The target is EngB, a probable GTP-binding protein from Bacillota. The site is a patch of helices and adjoining loops, approached by a 69-residue, two-helix minibinder.

Target sequence: MKIVKADFVISAVKTEQFPEDDRPEIVFCGKSNVGKSSLINYLLGRKKLAKTSSTPGKTQTINFFNINDKFRFVDLPGYGYAKVSKKKKSQWPKFIEHYFSSRKNIISAFVLVDIRRNISDDDRNMIKYIEYFGHVPQIILTKGDKLNQSDKVKARRKLSRELGVDEKNIFITSTLKKQGKYKIWDNLNFLFKENEFDIFVERVDG

Starting binder: MKILEGLTFEEAEIVLLTFKNAYSAYGQKYRRDDRKGRATERDERIYKIMQDIFAQMAKEYDEMKEALQ

The predicted pose of the binder on its target:
């Protein structure tokens, strides 16, 4: 299919607001301001579907987007402000925990990291959290236009070793240069098939 | 009970990574089967047991890693 429809569904603040159908879900995680909204829009060929914020404040929301009424992108709240490590154990809000523990339809979980920055403790904790729920974390390195091809290969290999994530699950993107979406869609098409969904997204130009 | 007791750090890392891969593969299969109404109570029980084992292994591995600092 080509992507012809992409709609915001809801900003959930309560578990009861989660969509109740079994459409496959692709989850996006990352520190605040890592460029998550820009990446979501880039992947979908949209300009303003995913937005940084609609309300100031205290509320952490999970944003759901329906794509061709066949699958969803799920945008988790940004993490990792100021407070250096909660030092004990990973203590994600119960709301986020319930999302992962209750959803049977998560097929992919991406952690976004700026290619120029070191992996933070919050990034490591998010990766461990995804693994705890029996998912394979997939890494998207943003702003890949800042590195040449040789340095991209080195960055991917180093990160794979550091995080214990297979290199095939590490993607490099640039929303500025419009690079990297086809490998992500090839991976998602493989996951749709492996999870027995009749969904294949054709390469999106733009 | 300690799962990684008596292993070297390198041995523990290999065991943890191997189990993580098996657990992740089982998790994908279980969730797919559960969505399709094919999962049995035994399937769910095994998935939960693997999750508990993975969590314990990961905790023990992290403790071993900290002790090497």
């Amino acid at each position: 299919m080509k992507i012809v429809k992409a709609d915001f569904v809801i900003s959930a603040v309560k578990t009861e607001q989660f969509p109740e159908d079994d459409r496959p879900e692709i989850v996006f995680c990352g520190k605040s301001n890592v460029g998550k909204s820009s990446l979501i829009n880039y992947l979908l060929g949209r300009k303003k579907l995913a937005k940084t914020s609609s309300t100031p404040g205290k509320t952490q929301t999970i944003n759901f987007f329906n794509i061709n009424d066949k699958f969803r992108f799920v945008d988790l709240p940004g993490y990792g402000y100021a407070k250096v490590s909660k030092k004990k154990k990973s203590q994600w809000p119960k709301f986020i925990e319930h999302y992962f523990s209750s959803r049977k339809n998560i097929i992919s979980a991406f952690v976004l990291v700026d290619i120029r920055r070191n992996i933070s403790d919050d990034d490591r904790n998010m990766i461990k959290y995804i693994e705890y729920f029996g998912h394979v974390p997939q890494i998207i390195l943003t702003k890949g236009d800042k590195l040449n091809q040789s340095d991209k290969v080195k960055a991917r290999r180093k990160l794979s070793r550091e995080l214990g994530v297979d290199e095939k699950n590490i993607f490099i993107t640039s929303t500025l240069k419009k690079q990297g979406k086809y490998k992500i869609w090839d991976n998602l098409n493989f996951l749709f098939k492996e999870n027995e969904f009749d969904i294949f997204v054709e390469r999106v130009d733009g | 009970m300690k799962i990684l007791e008596g292993l070297t750090f390198e041995e523990a890392e290999i065991v943890l990574l191997t189990f993580k891969n098996a657990y992740s593969a089982y998790g994908q299969k279980y969730r797919r089967d559960d969505r399709k109404g094919r999962a049995t109570e035994r399937d769910e029980r095994i998935y939960k047991i693997m999750q508990d084992i993975f969590a314990q292994m990961a905790k023990e591995y992290d403790e071993m890693k900290e002790a090497l600092q």

The site spans target residues 103–106, 124–136, 161–164 and 191–197. Below, residues numbered above 100 are the target's, and the rest are the binder's unless stated. All structures and binding outcomes were computed, and none was measured. Each mutant was built from and compared with the best design so far, called the reference.

## Mutant 1

With K20Q/R31M/F54M, predicted binding was far weaker. Lys20 had formed a salt bridge with Glu131, Arg31 had hydrogen-bonded to the Phe133–His135 stretch, and Phe54 had rested against Glu131 and Tyr132. The mutant could not be placed reliably, leaving the cause unresolved.

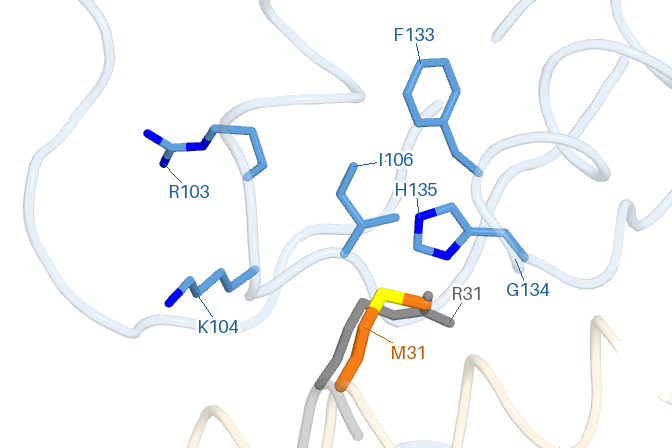
R31M beside target Phe133, Gly134 and His135, with the old side chain gray, the new one orange and target residues blue. The close-ups each come from a single predicted structure, whose polar contacts are dashed; a bond that most other predictions lack is treated as absent in the text.

## Mutant 2

R32N/R35D ranked far lower. Arg32 had paired with Glu196, and Arg35 had hydrogen-bonded to the Lys104 and Asn195 backbones. No dependable pose emerged. Plausibly, the shorter side chains could not span those gaps.

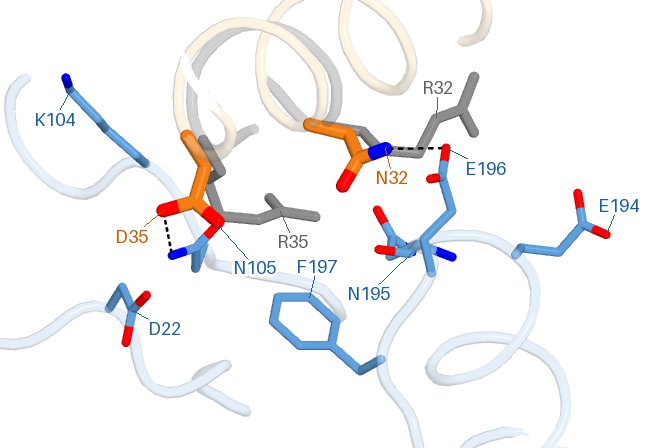
R32N/R35D near target Lys104, Asn195 and Glu196.

## Mutant 3

Y23L/Q51M reduced predicted binding. Tyr23 had hydrogen-bonded to the Tyr132 and Gly134 backbones, and Gln51 to that of Tyr132. Leu23 and Met51 offered only packing, suggesting that this stretch favors hydrogen-bond donors.

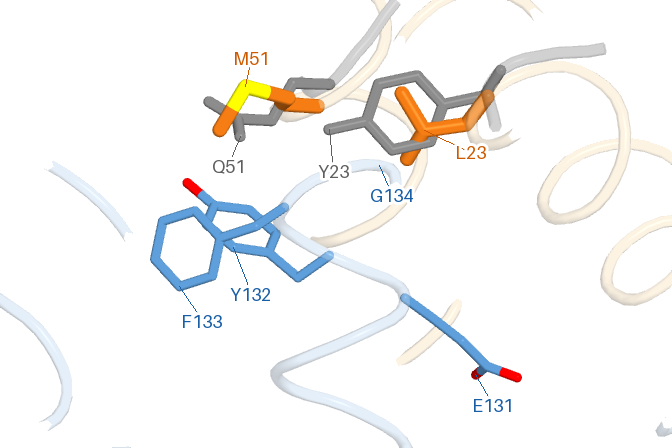
Y23L/Q51M with target Tyr132, Phe133 and Gly134.

## Mutant 4

E13R/S24A/L68A ranked better and became the reference. Arg13, in the first helix, reached the backbone of Arg161, whereas Glu13 had had no stable partner. Leu17 also settled against Gly164. Position 24 still only grazed Gly134–Val136, and position 68 stayed off the target. The new contacts may explain the gain, though no edit was isolated.

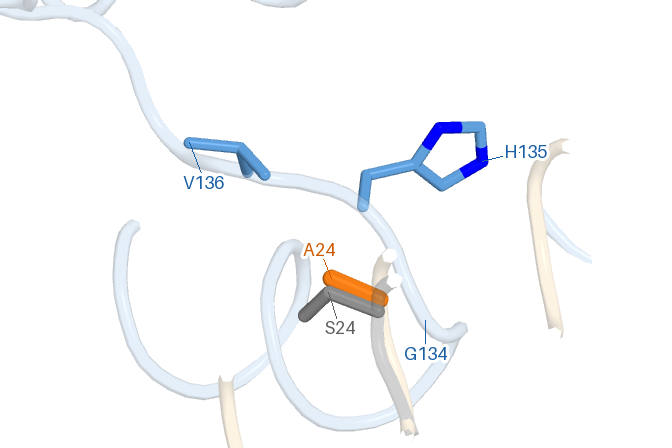
S24A beside target Gly134, His135 and Val136.

## Mutant 5

Predicted binding was much weaker for R35K/K36P/D62E, which yielded no trustworthy pose. Lysine may not reproduce Arg35's backbone bonding, proline could distort the end of the first helix, and the longer Glu62 might disturb the salt bridge to Lys128.

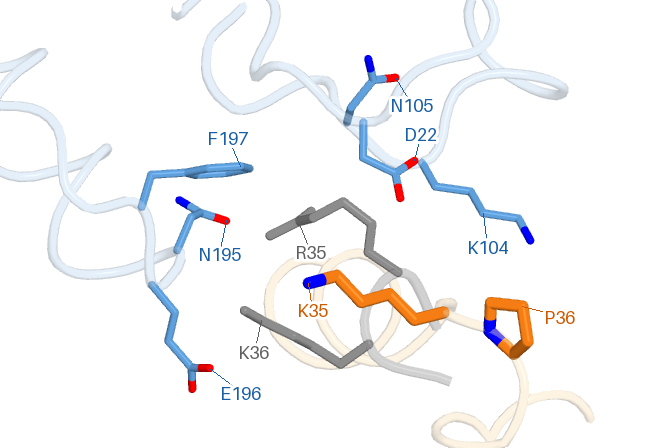
R35K/K36P, laid onto the reference's pose, near target Lys104, Asn195 and Glu196.

## Mutant 6

D34S/R42E improved predicted binding and was carried forward. Ser34 gave up Asp34's salt bridge but stayed against Lys104, where Tyr30 now joined it. Position 42, in the second helix, had no persistent contact either way. The salt bridge was apparently dispensable, perhaps offset by the tyrosine's packing.

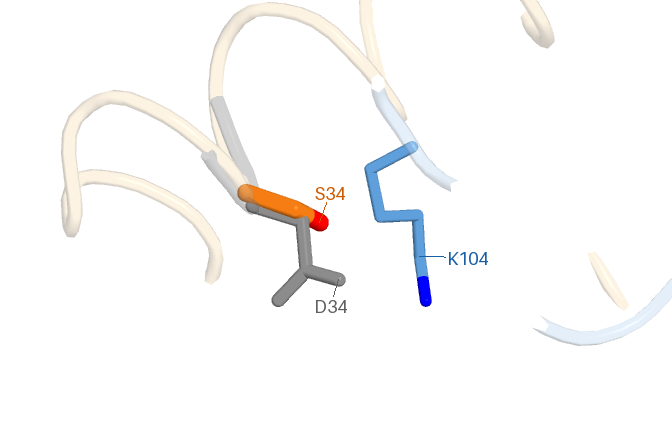
D34S next to target Lys104.

## Mutant 7

Q28F/F54Y/A55N ranked worse. Phe28 added contact with Glu194 to Gln28's with Asn195. Tyr54 hydrogen-bonded to Glu131 but left Tyr132, while Asn55 lay against Tyr132 as alanine had. The larger residue at 55 may have crowded that ring, but the contacts do not settle it.

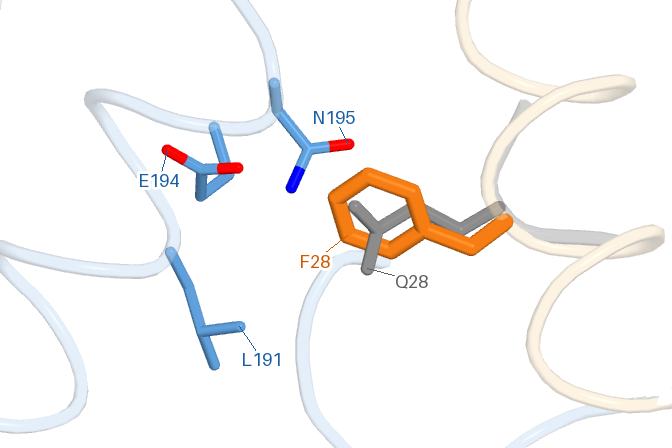
Q28F near target Leu191, Glu194 and Asn195.

## Mutant 8

Y47F/F54H left predicted binding essentially unchanged, and the reference stayed. Phe47 lacked the hydroxyl that had bonded to the Phe133 backbone, and His54 touched Glu131 but no longer Tyr132. Lys20 gained a bond to the Leu163 backbone as Arg13 lost its own to Arg161. These losses were either minor or compensated.

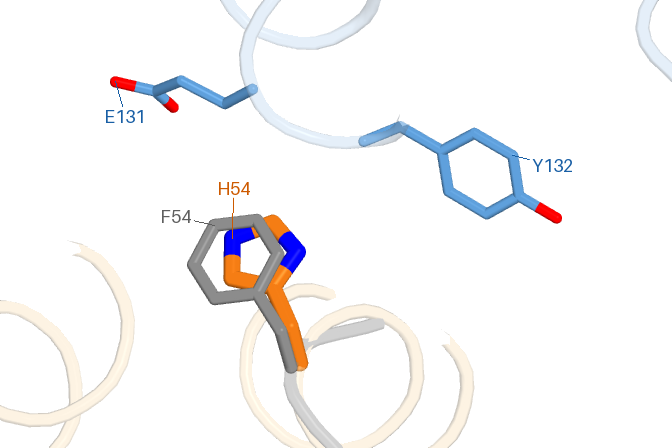
F54H beside target Glu131 and Tyr132.

## Mutant 9

Y30A/R31T ranked much lower. Ala30 lost touch with Lys104. Thr31 still met that lysine but made none of Arg31's hydrogen bonds to Phe133–His135, and Tyr23 lost its bond to Gly134. Threonine was probably too short to anchor this loop.

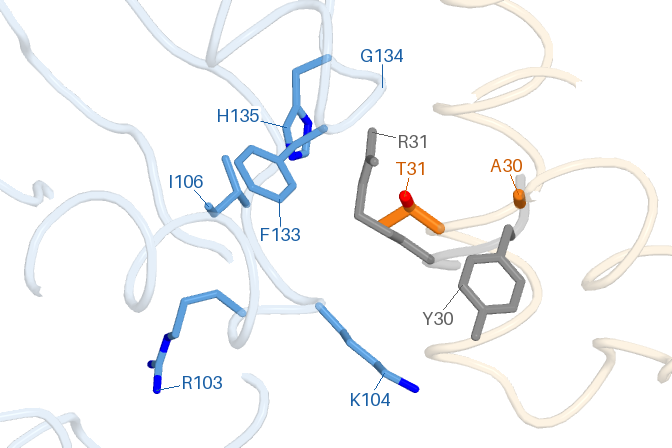
Y30A/R31T with target Lys104, Phe133, Gly134 and His135.

## Mutant 10

For A24P/Q28N/K65Y, predicted binding was sharply reduced. Pro24 sat closer against His135 and Val136, Asn28 lost Gln28's contact with Asn195, and Tyr65 removed a positive charge near Arg124 without finding a partner. Lys20 and Tyr23 lost their bonds to Gly164 and Gly134, respectively, possibly because proline distorted the first helix.

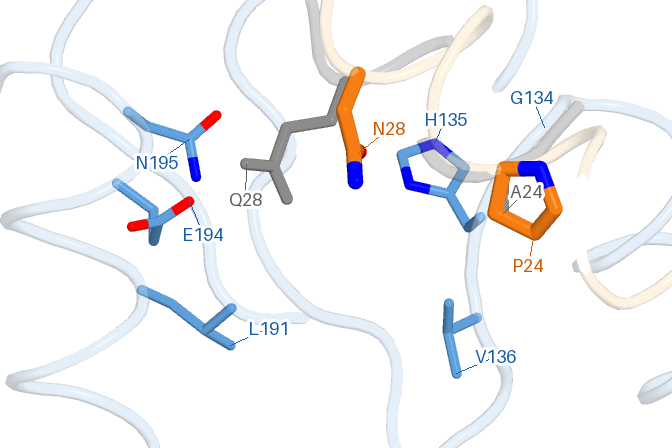
A24P/Q28N near target His135, Val136 and Asn195.

## Mutant 11

Y30K/R32S gave weaker predicted binding. Lys30 did not keep the tyrosine's contact with Lys104. Ser32 hydrogen-bonded to Glu196, but the salt bridges to that glutamate from both Arg32 and Arg38 disappeared. A new Glu10–Arg161 pair seemingly could not compensate.

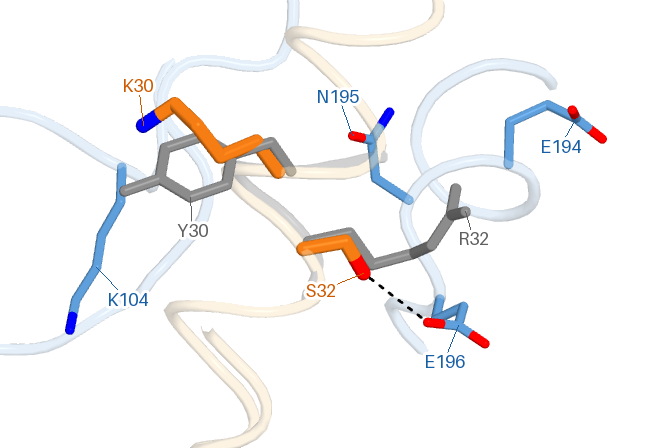
Y30K/R32S with target Lys104, Glu194, Asn195 and Glu196.

## Mutant 12

R31Q/A55W ranked far worse. Gln31 merely brushed the pocket where Arg31 had hydrogen-bonded, and Tyr30 came away from Lys104. Trp55 contacted Tyr132, as alanine had. Glutamine likely lacked the reach and charge needed here, though tryptophan's bulk may also have mattered.

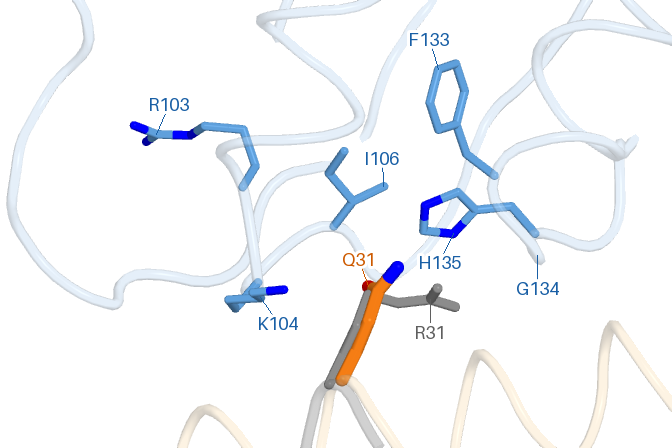
R31Q among target Lys104, Phe133, Gly134 and His135.

## Mutant 13

Predicted binding was stronger with Y26F/F54Y, the next reference. Position 26 stayed clear of the target. Tyr54 hydrogen-bonded to Glu131 and, unlike in mutant 7, kept its ring against Tyr132. Gln51 gained a bond to the Tyr132 side chain, Lys20 bonded to the Leu163 backbone and Ala24 met Val136, while Arg13 lost its bond to Arg161. Adding a hydroxyl without sacrificing packing is a plausible explanation, although Y26F may have contributed.

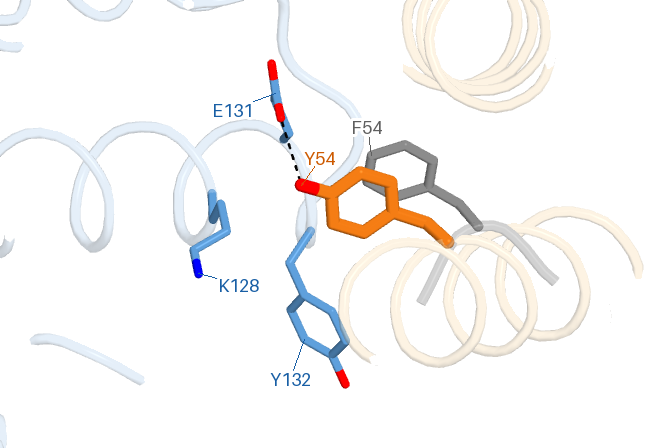
F54Y with target Lys128, Glu131 and Tyr132.

## Mutant 14

K20A/R32E/K36R ranked lower. Ala20 lost Lys20's salt bridge to Glu131 and its backbone bonds to Leu163 and Gly164. Glu32 put a negative charge beside Glu196, Arg32's former partner, and Arg36 only skimmed that residue. The lost charge pairing probably hurt.

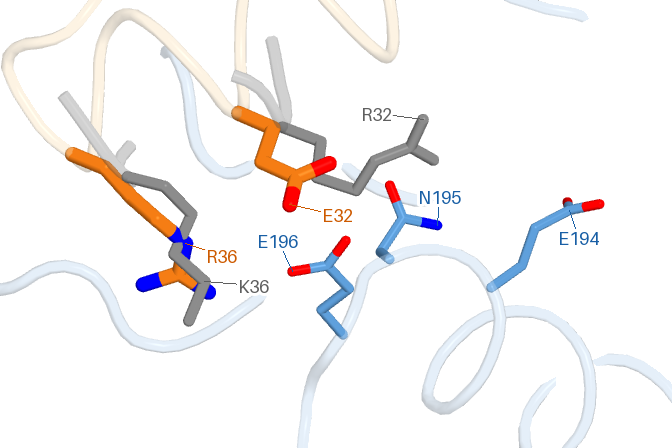
R32E/K36R near target Glu194, Asn195 and Glu196.

## Mutant 15

R31Q/Q51Y greatly reduced predicted binding. The edits replaced hydrogen-bond donors on both helices, Arg31 facing Phe133–His135 and Gln51 facing Tyr132. The model found no convincing placement, so new contacts could not be assessed.

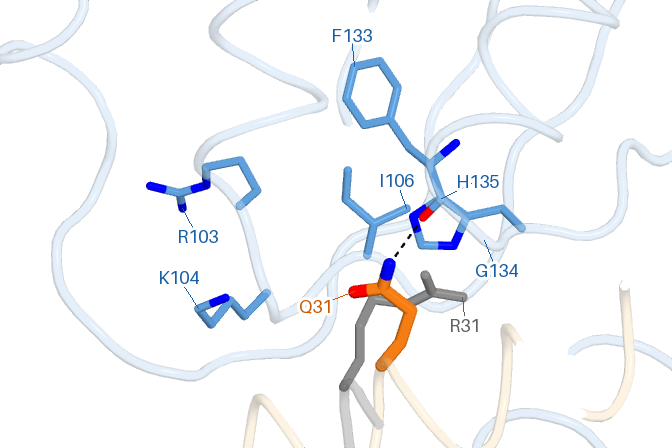
R31Q with target Phe133, Gly134 and His135.

## Mutant 16

With A24P/A55E, predicted binding was weaker. Both positions kept their partners, His135 and Val136 for Pro24 and Tyr132 for Glu55. However, Lys20 and Gln51 lost backbone bonds to Gly164 and Tyr132, respectively, and Tyr23 left Phe133. Helix distortion or crowding could have shifted these neighbors.

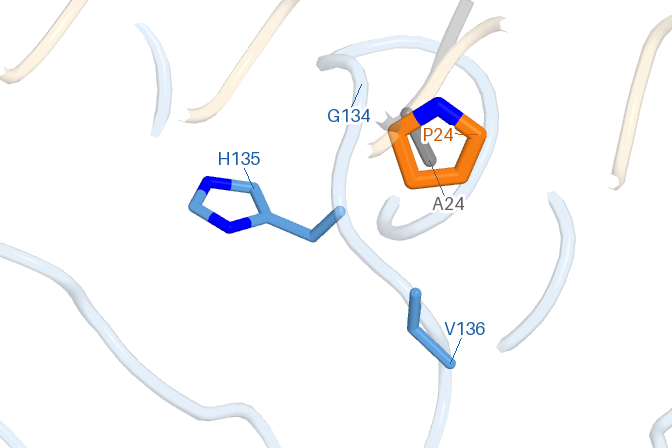
A24P beside target Gly134, His135 and Val136.

## What the target wants

The best design was mutant 13, which carried E13R/S24A/Y26F/D34S/R42E/F54Y/L68A and ranked far higher than the start, with a confidently predicted interface.

Final binder: MKILEGLTFEEARIVLLTFKNAYAAFGQKYRRDSRKGRATEEDERIYKIMQDIYAQMAKEYDEMKEAAQ

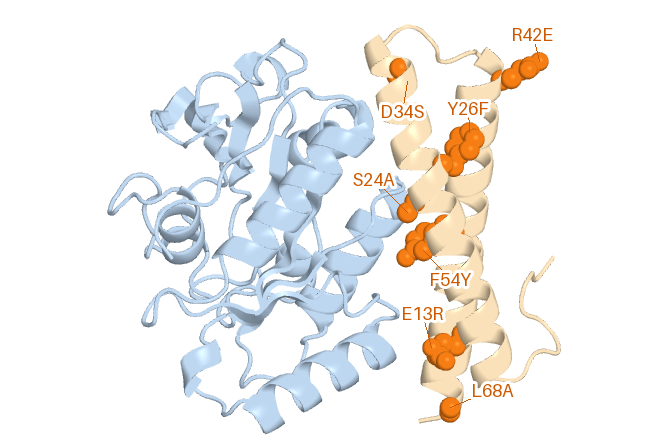
The whole final complex, with the target pale blue, the binder pale orange and side chains that differ from the start as orange spheres.

Because edits always came in groups, preferences at single positions are inferences. The predictions favor long, positively charged donors along the first helix: Lys20 for Glu131 and the Leu163–Gly164 backbone, Arg31 for Phe133–His135, Arg32 for Glu196, and Arg35 for the Lys104 and Asn195 backbones. Every mutant that replaced Arg31 or Arg35 ranked far worse.

Around Glu131–Gly134, they favor side chains that both pack and hydrogen-bond, namely Tyr23, Gln51 and Tyr54. Alanine suits positions 24 and 55, and Tyr30 supplies packing against Lys104. The Asp34 salt bridge and the Tyr47 hydroxyl appeared less important.

The predictions argue against shortening or neutralizing the basic anchors, putting an acid beside Glu196, placing proline in the first helix, or enlarging position 55.